An arginine-rich protein surface poses an awkward chemical problem: a binder has to accommodate long, flexible, positively charged side chains while fitting the uncharged surface between them. Here that surface belonged to a tetratricopeptide repeat protein from Plastoroseomonas hellenica.

Target sequence: MADFNEALRLDPRYATALANRGLVYLLREDPDRALADFEALVAQEPRDIQGLRGRGRARALKGDLAGAAEDADRLLALAPGAADGYEVRGLLRLLRGEFGPAREDYDRAIAINGRRWEFPLERGIARERLGDAEGARADQSLAERIVGEGRSGANPDVLARRRSALSSRLAPLGAPN

Starting minibinder, 64 residues: MKFTKKDIKEIIKEAKKAKKENDWDNEDVIQFIGVKVEESPDKNAEKIQFAIVYYILNFGDDDD

The predicted pose of the binder on its target:
Amino acid sequence: MADFNEALRLDPRYATALANRGLVYLLREDPDRALADFEALVAQEPRDIQGLRGRGRARALKGDLAGAAEDADRLLALAPGAADGYEVRGLLRLLRGEFGPAREDYDRAIAINGRRWEFPLERGIARERLGDAEGARADQSLAERIVGEGRSGANPDVLARRRSALSSRLAPLGAPN
Amino acid sequence: MKFTKKDIKEIIKEAKKAKKENDWDNEDVIQFIGVKVEESPDKNAEKIQFAIVYYILNFGDDDD
């Protein structure tokens, strides 16, 4: 019995299944269940990039901004040339109301990986909060273009849902300028 | 209102085609399947999404 349970935990498909299920939960706007899956993944593989990225995102969305910062710092140390750390740090800074620093992190994430609609969408929210309405409109158009060109499996409803979910989490910070 | 076996087969076929045509990574595929499943509000939509994601990402290159 104990050897069977250990063999399951050593199965590479178990780690992949946790990562993919956690991503499904994040995309369904369920950070509670996403966090559970990413915690299990990181417990088993403490240096797994997708695990740390997913946990950091889930932590930020649940308001654990200090825990999200720990995961972002870890990602930046492990993979400084990847967008993952900047993505997580940008998100936690956005949700903390640090809109200038959040925009800078999204600038870097976009420069590394231009295929993600999420980065311009979220940078646009930061830009709106900074009073940069022209920049925010440009970012909205860029996110829509990425989706419209088939570079992602998303559609316009997914973009609207993400924006709505983030706006709700930002509401305690008050109205933009 | 409810997913049939035919509906699921069509989602898999579309997802495989789109993945090849667009060089999608796993997150792109997961997002697409979520979009397709959410088009019809079914109480089993979450389970269907997980099953399709698991199938495509683990067995997507297999024969019919």
């Amino acid at each position: 019995m104990a050897d069977f349970n250990e063999a399951l935990r050593l199965d590479p498909r178990y780690a992949t299944a946790l990562a993919n299920r956690g991503l499904v939960y994040l995309l369904r706007e369920d950070p509670d269940r996403a966090l559970a899956d990413f915690e299990a993944l990181v417990a088993q593989e403490p240096r797994d990039i997708q695990g740390l990225r997913g946990r950091g995102r889930a932590r930020a969305l649940k308001g654990d901004l200090a825990g999200a910062a720990e995961d972002a710092d870890r990602l930046l140390a492990l993979a400084p040339g990847a967008a993952d750390g900047y993505e997580v740090r940008g998100l936690l800074r956005l949700l903390r109301g640090e809109f200038g620093p959040a925009r800078e992190d999204y600038d870097r994430a976009i420069a590394i990986n231009g295929r993600r609609w999420e980065f311009p969408l979220e940078r646009g929210i930061a830009r709106e909060r900074l009073g940069d309405a022209e920049g925010a409109r440009a970012d909205q158009s860029l996110a829509e273009r990425i989706v419209g060109e088939g570079r992602s499996g998303a559609n316009p409803d997914v973009l609207a849902r993400r924006r709505s979910a983030l706006s709700s989490r930002l509401a305690p910070l008050g109205a933009p300028n | 209102m409810k997913f049939t076996k035919k509906d699921i087969k069509e989602i898999i076929k579309e997802a495989k085609k789109a993945k090849k045509e667009n060089d999608w990574d796993n997150e792109d595929v997961i997002q697409f399947i979520g979009v397709k499943v959410e088009e019809s509000p079914d109480k089993n939509a979450e389970k269907i999404q997980f099953a399709i994601v698991y199938y495509i990402l683990n067995f997507g290159d297999d024969d019919d």

All structures and effects on binding were computed, so they are presumably sensible guesses and not measurements. Each mutant was made from the template, the best design up to that point, and compared with it.

Tyr54Met replaced a tyrosine on the binder's third helix that had no steady target contact. It left the design a stronger predicted binder and became the template. The methionine packed against the target's Ala17 and Asn20, and binder residues Asn26 and Asn58 gained hydrogen bonds to that asparagine. A slimmer, flexible side chain probably let the helix settle closer.

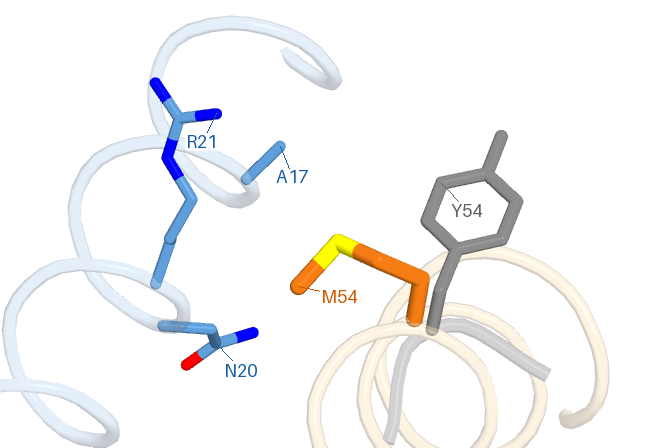
Tyr54Met near target Ala17, Asn20 and Arg21, with the old side chain gray, the new one orange and target residues blue. In every panel, a dashed line is a polar contact in that particular model; the text follows the consensus of the predictions, so the two can differ.

Val35Asn changed a second-helix valine that rested on the target's loop residues Ala154 and Asn155. The short version: likely worse binding, so valine stayed. The asparagine kept contact with target Asn155 and hydrogen-bonded to the backbone of Gly153, perhaps too little return for stripping water from an amide.

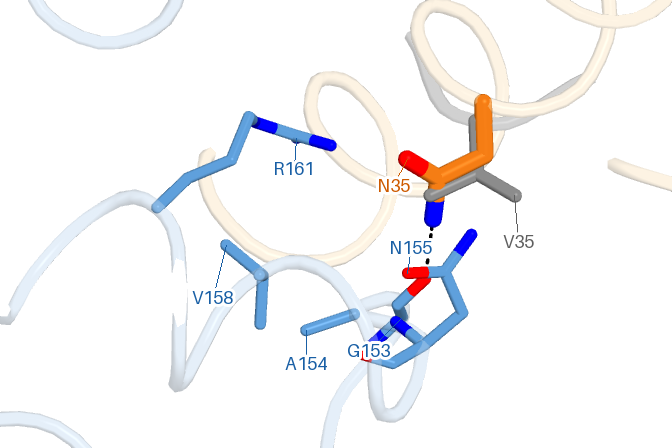
Val35Asn beside target Gly153, Ala154 and Asn155.

Gly34Leu added a side chain at a second-helix position with no steady contact. Bearing it, the binder was predicted to hold the target about as strongly, and glycine was retained. The leucine reached target Leu27, but binder Glu38 traded target Arg28 for Arg161, and binder Glu46 lost its salt bridge to Arg33. Gains and losses may have cancelled.

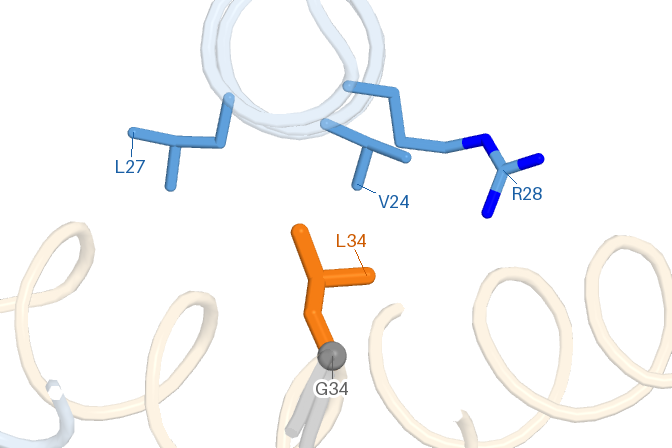
Gly34Leu with target Val24, Leu27 and Arg28.

Val53Ser altered a third-helix residue lying against the target's Val24. The swap left a weaker binder in the prediction and was dropped. Serine only grazed that valine, suggesting that a small polar group could not replace the hydrophobic contact.

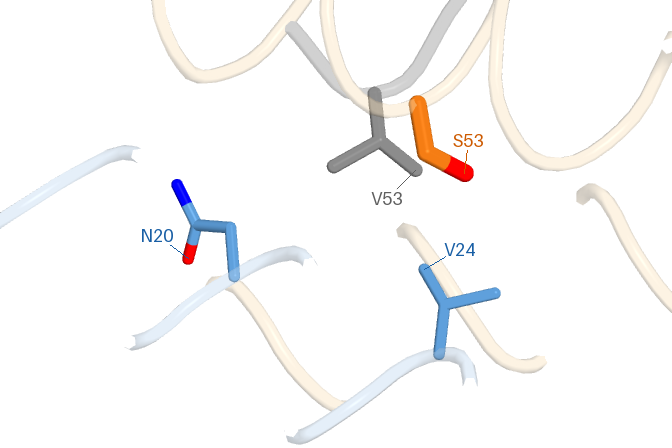
Val53Ser with target Asn20 and Val24.

Ile30Phe + Leu57Ile changed a second-helix isoleucine nestled among target Asn20, Leu23, Val24 and Leu27, and a third-helix leucine that just brushed Asn20. In short, binding was likely far worse, and the template stood. No reliable bound arrangement emerged. The ring may have been too bulky for the isoleucine's niche, but neither swap was tested alone.

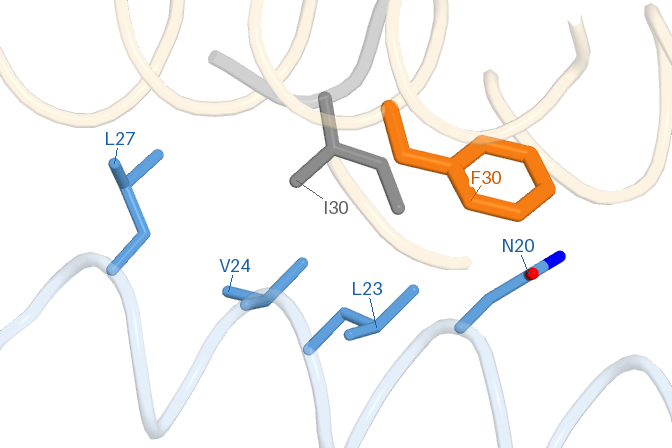
Ile30Phe amid target Asn20, Leu23, Val24 and Leu27.

Phe32Leu + Glu38Pro replaced two second-helix residues, the first lying on target Gly153 and the second salt-bridged to target Arg28. With both, the binder was expected to bind far less strongly, and the pair was discarded. The mutant could not be placed on the target with confidence. Proline removes the charge and tends to disrupt helices, though losing the aromatic ring could also have mattered.

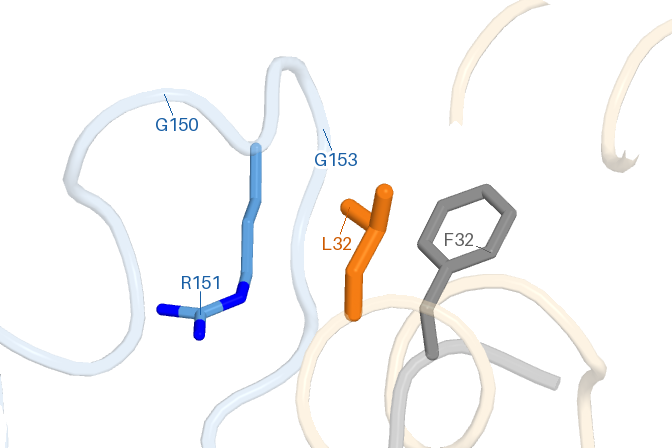
Phe32Leu near target Gly150, Arg151 and Gly153.

Phe50Leu exchanged a third-helix ring that leaned on the target's Arg21. This made the design a stronger predicted binder, and it became the template. Leucine kept that contact and added target Val24 and Tyr25, probably because its compact, branched shape fitted between them better.

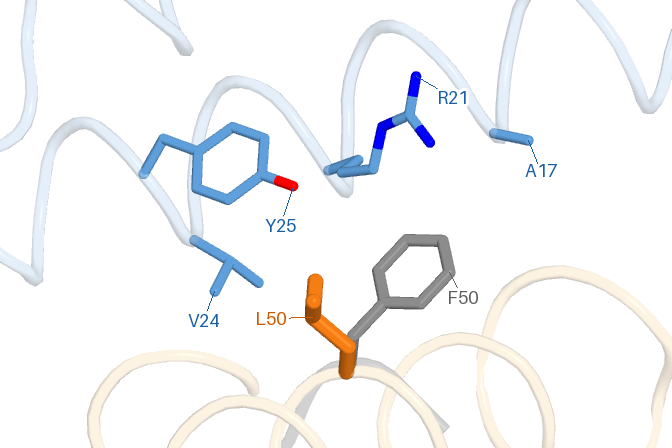
Phe50Leu with target Arg21, Val24 and Tyr25.

Asn58Val removed a third-helix amide that touched target Thr16, Ala17 and Asn20, hydrogen-bonding to Asn20 and the Thr16 backbone. The verdict was likely far worse binding, and the template was unchanged. Valine found no steady contact. Losing the polar anchor plausibly freed this end of the helix in this mutant, despite new hydrogen bonds from binder Gln31.

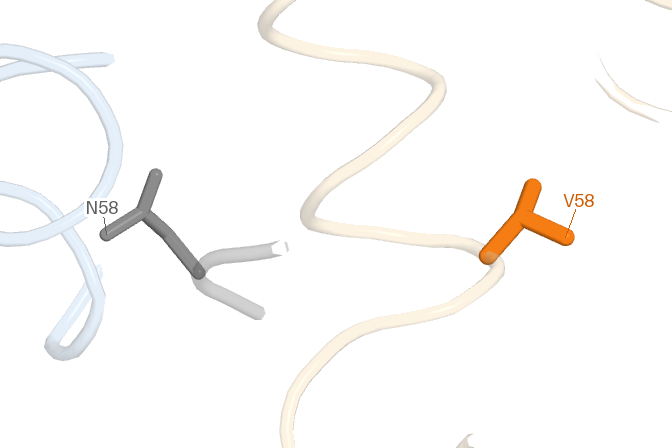
Asn58Val, with the old binder laid onto the new pose and no target residue close enough to draw.

Gln31Arg changed a second-helix glutamine that sat against target Gly153, Ala154 and Val158. Carrying arginine, the binder bound with about the same modelled strength, so glutamine stayed. The arginine added a salt bridge to target Glu118, packing on Trp117 and a hydrogen bond to the Ser152 backbone. Repulsion from the target's nearby Arg116 may have offset these gains.

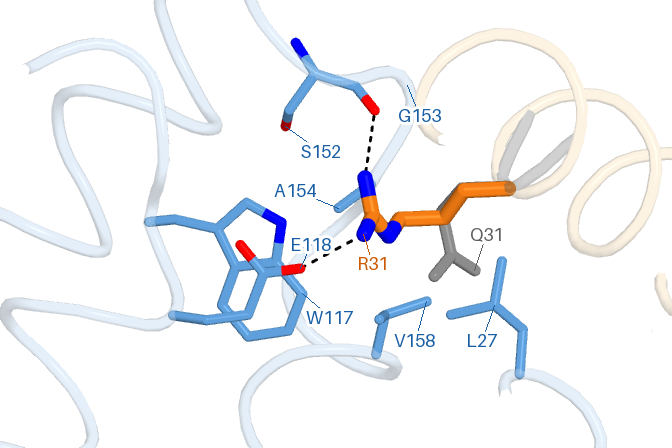
Gln31Arg among target Trp117, Glu118, Ser152 and Val158.

Val35Asn was tried on the template containing Leu50, where the valine touched target Asn155. It left a far weaker predicted binder and was rejected. The hydrogen bond to the target's Gly153 backbone formed again, while binder Glu46 lost its salt bridge to target Arg28. This spot seemed to prefer nonpolar packing to an extra hydrogen bond.

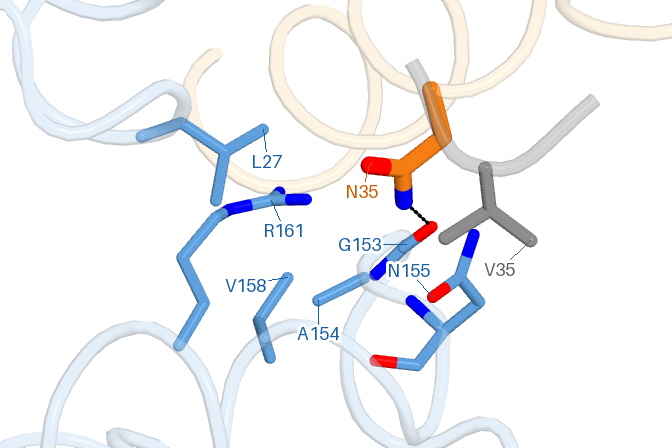
Val35Asn with target Gly153, Asn155 and Arg161.

Leu57Lys replaced a binder leucine in only glancing contact with target Thr16 and Asn20. The short version: likely far worse binding, and leucine remained. Lysine skimmed target Arg13 and the binder shifted, its Glu27 losing target Arg57 and its Ile30 losing Val24 and Leu27. A positive charge beside an arginine may have pushed it out of position.

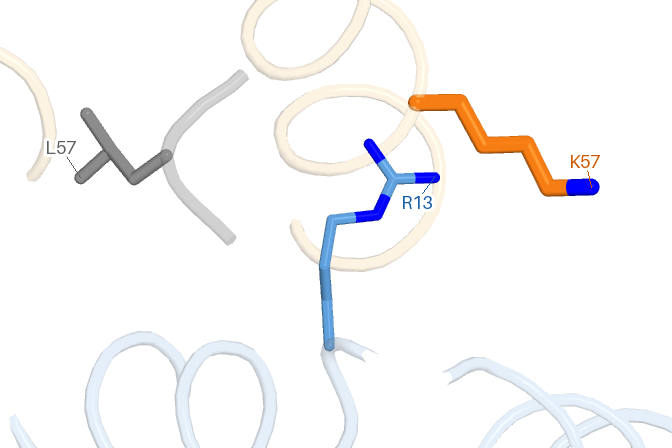
Leu57Lys near target Arg13, with the old binder laid onto the new pose.

Leu50Trp enlarged the binder residue that met target Arg21, Val24 and Tyr25. Bearing tryptophan, the binder was predicted to bind less strongly, so leucine was kept. The ring lay on target Ala17, Asn20 and Arg21 instead. Like phenylalanine, it apparently suited the patch around Val24 and Tyr25 less well than leucine.

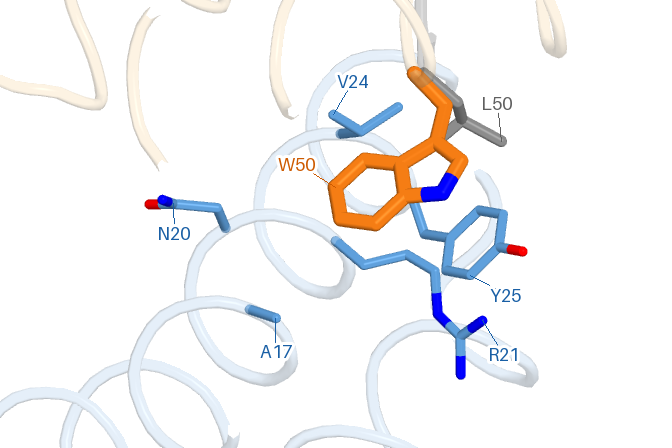
Leu50Trp with target Ala17, Asn20, Arg21, Val24 and Tyr25.

Glu46Gln neutralized a third-helix glutamate that formed salt bridges with target Arg28 and Arg33. The result was a weaker computed binder, which was not carried forward. Glutamine still lay against Arg28 but made neither bridge. As the two side chains are similar in shape, charge was the likely difference.

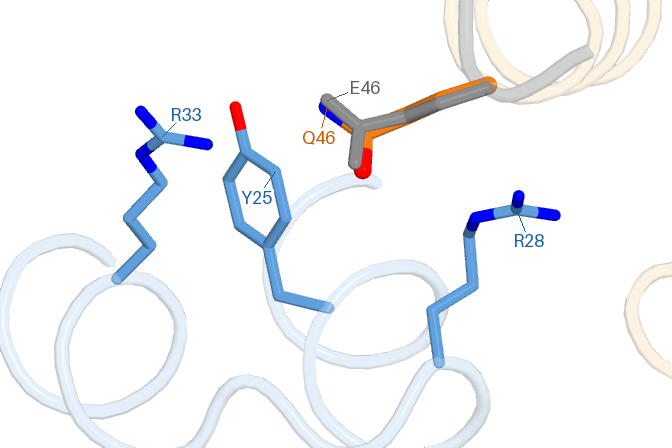
Glu46Gln beside target Tyr25, Arg28 and Arg33.

Glu38Ile replaced the binder's other salt-bridge partner for target Arg28. In brief, binding was likely far worse, and glutamate stayed. Isoleucine packed against target Leu27 and Arg28, but the binder moved, separating its Glu27 from target Arg57 and its Ile30 from Val24 and Leu27. The charge pair had probably helped to position the second helix.

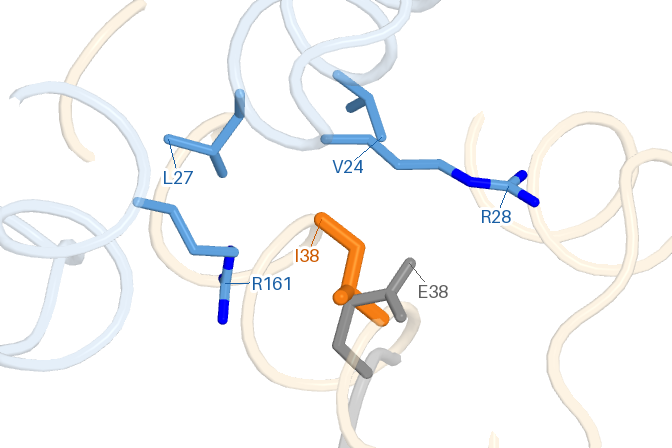
Glu38Ile near target Leu27 and Arg28, with the old binder laid onto the new pose.

Ile30Gln + Gln31Met changed two binder neighbours, the first touching target Asn20, Leu23, Val24 and Leu27, the second Gly153, Ala154 and Val158. With this pair the binder was expected to bind less strongly, and neither swap was kept. The new glutamine hydrogen-bonded to target Asn20 and the Val24 backbone, while methionine lay against Leu27, Trp117, Gly153 and Ala154. Burying an amide in a hydrophobic patch was a plausible cost, although the two effects could not be separated.

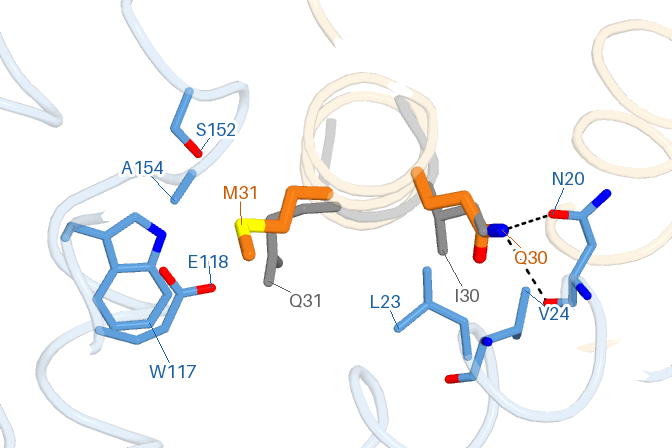
Ile30Gln + Gln31Met with target Asn20, Leu23, Val24, Trp117 and Ala154.

Pro41Gly + Asn58Val changed a binder loop proline with no steady contact and the asparagine hydrogen-bonded to target Thr16 and Asn20. The pair left the design a stronger predicted binder and became the template. Glycine made no steady contact either, but valine now packed on target Thr16 and Ala17, and its backbone hydrogen-bonded to Arg13. Since valine alone had fared far worse, a more flexible loop may have let the third helix seat it, though the contacts did not show how.

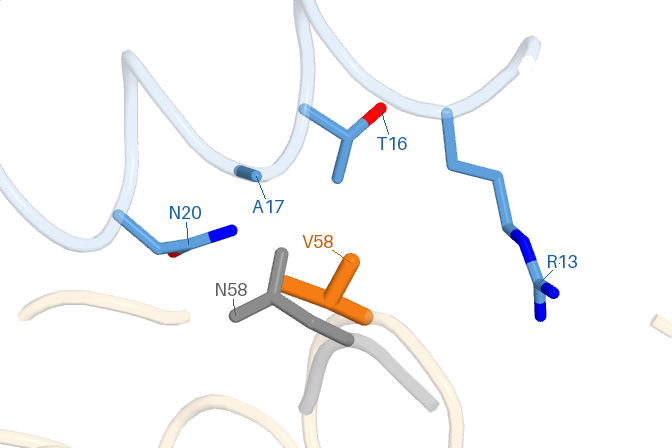
Asn58Val with target Arg13, Thr16, Ala17 and Asn20.

Gln31Arg was applied to this template, where the glutamine touched target Leu27, Gly153, Ala154 and Val158. The short version: likely no change, and the swap was not adopted. Arginine again paired with target Glu118 while sitting near Arg116, and binder Trp24 lost its hydrogen bond to the target's Gly150 backbone. Benefits and costs presumably balanced.

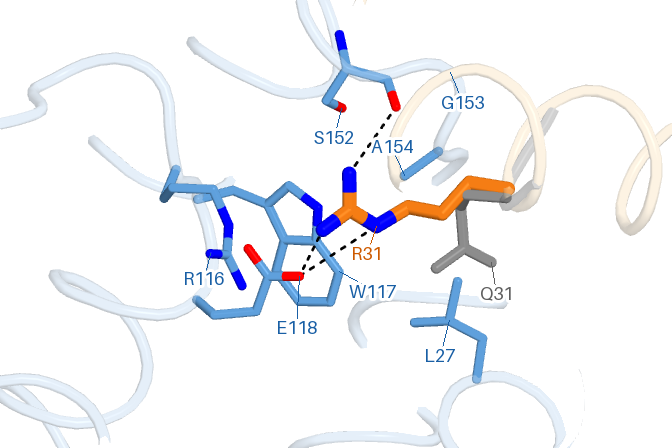
Gln31Arg among target Arg116, Trp117, Glu118 and Ser152.

Glu38Tyr put a ring in place of the binder glutamate bridged to target Arg28. Bearing it, the binder was predicted to bind less strongly, and the template stood. Tyrosine merely brushed target Arg161, which again pointed to the value of a negative charge here.

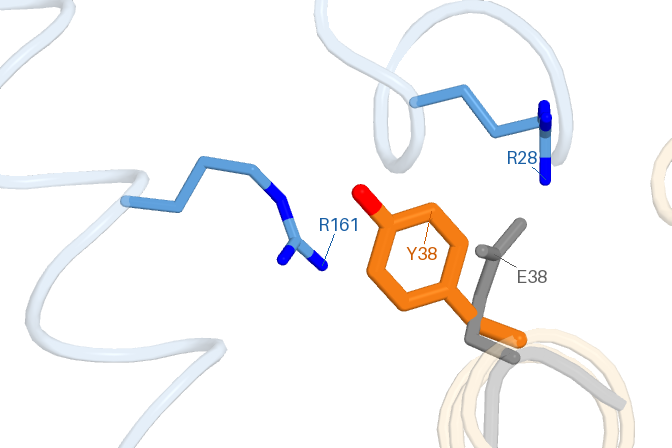
Glu38Tyr with target Arg28 and Arg161.

The best design overall carried Pro41Gly + Phe50Leu + Tyr54Met + Asn58Val. Its predicted binding was far better than that of the starting design, and its interface was modelled with confidence.

Final sequence: MKFTKKDIKEIIKEAKKAKKENDWDNEDVIQFIGVKVEESGDKNAEKIQLAIVMYILVFGDDDD

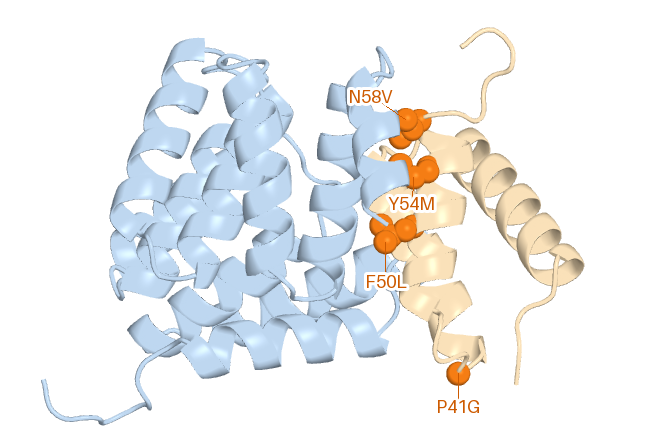
The whole final complex, with the target pale blue, the binder pale orange and the side chains that differ from the start as orange spheres.

The predictions favored a binder with an aliphatic centre and acidic flanks. Binder Ile30, Leu50 and Val53 gathered around the target's Val24, and Met54 extended the packing to target Ala17 and Arg21. Binder positions 38 and 46 did best as glutamates, both facing target Arg28 and the latter also Arg33. Binder Glu27, never swapped, bridged to target Arg53, Arg57 and Arg116. Along the target's loop, binder position 35 preferred valine to asparagine, while position 31 accepted glutamine or arginine. Valine at binder position 58 paid off only alongside Gly41.

The predictions argued against aromatic rings at binder position 50, polar replacements at 35 and 53, lysine at 57 and loss of charge at 38 or 46. Bulky or polar residues at 30 also looked unfavorable, though only paired swaps tested them. An added hydrogen bond or salt bridge was not in itself a sign of better predicted binding.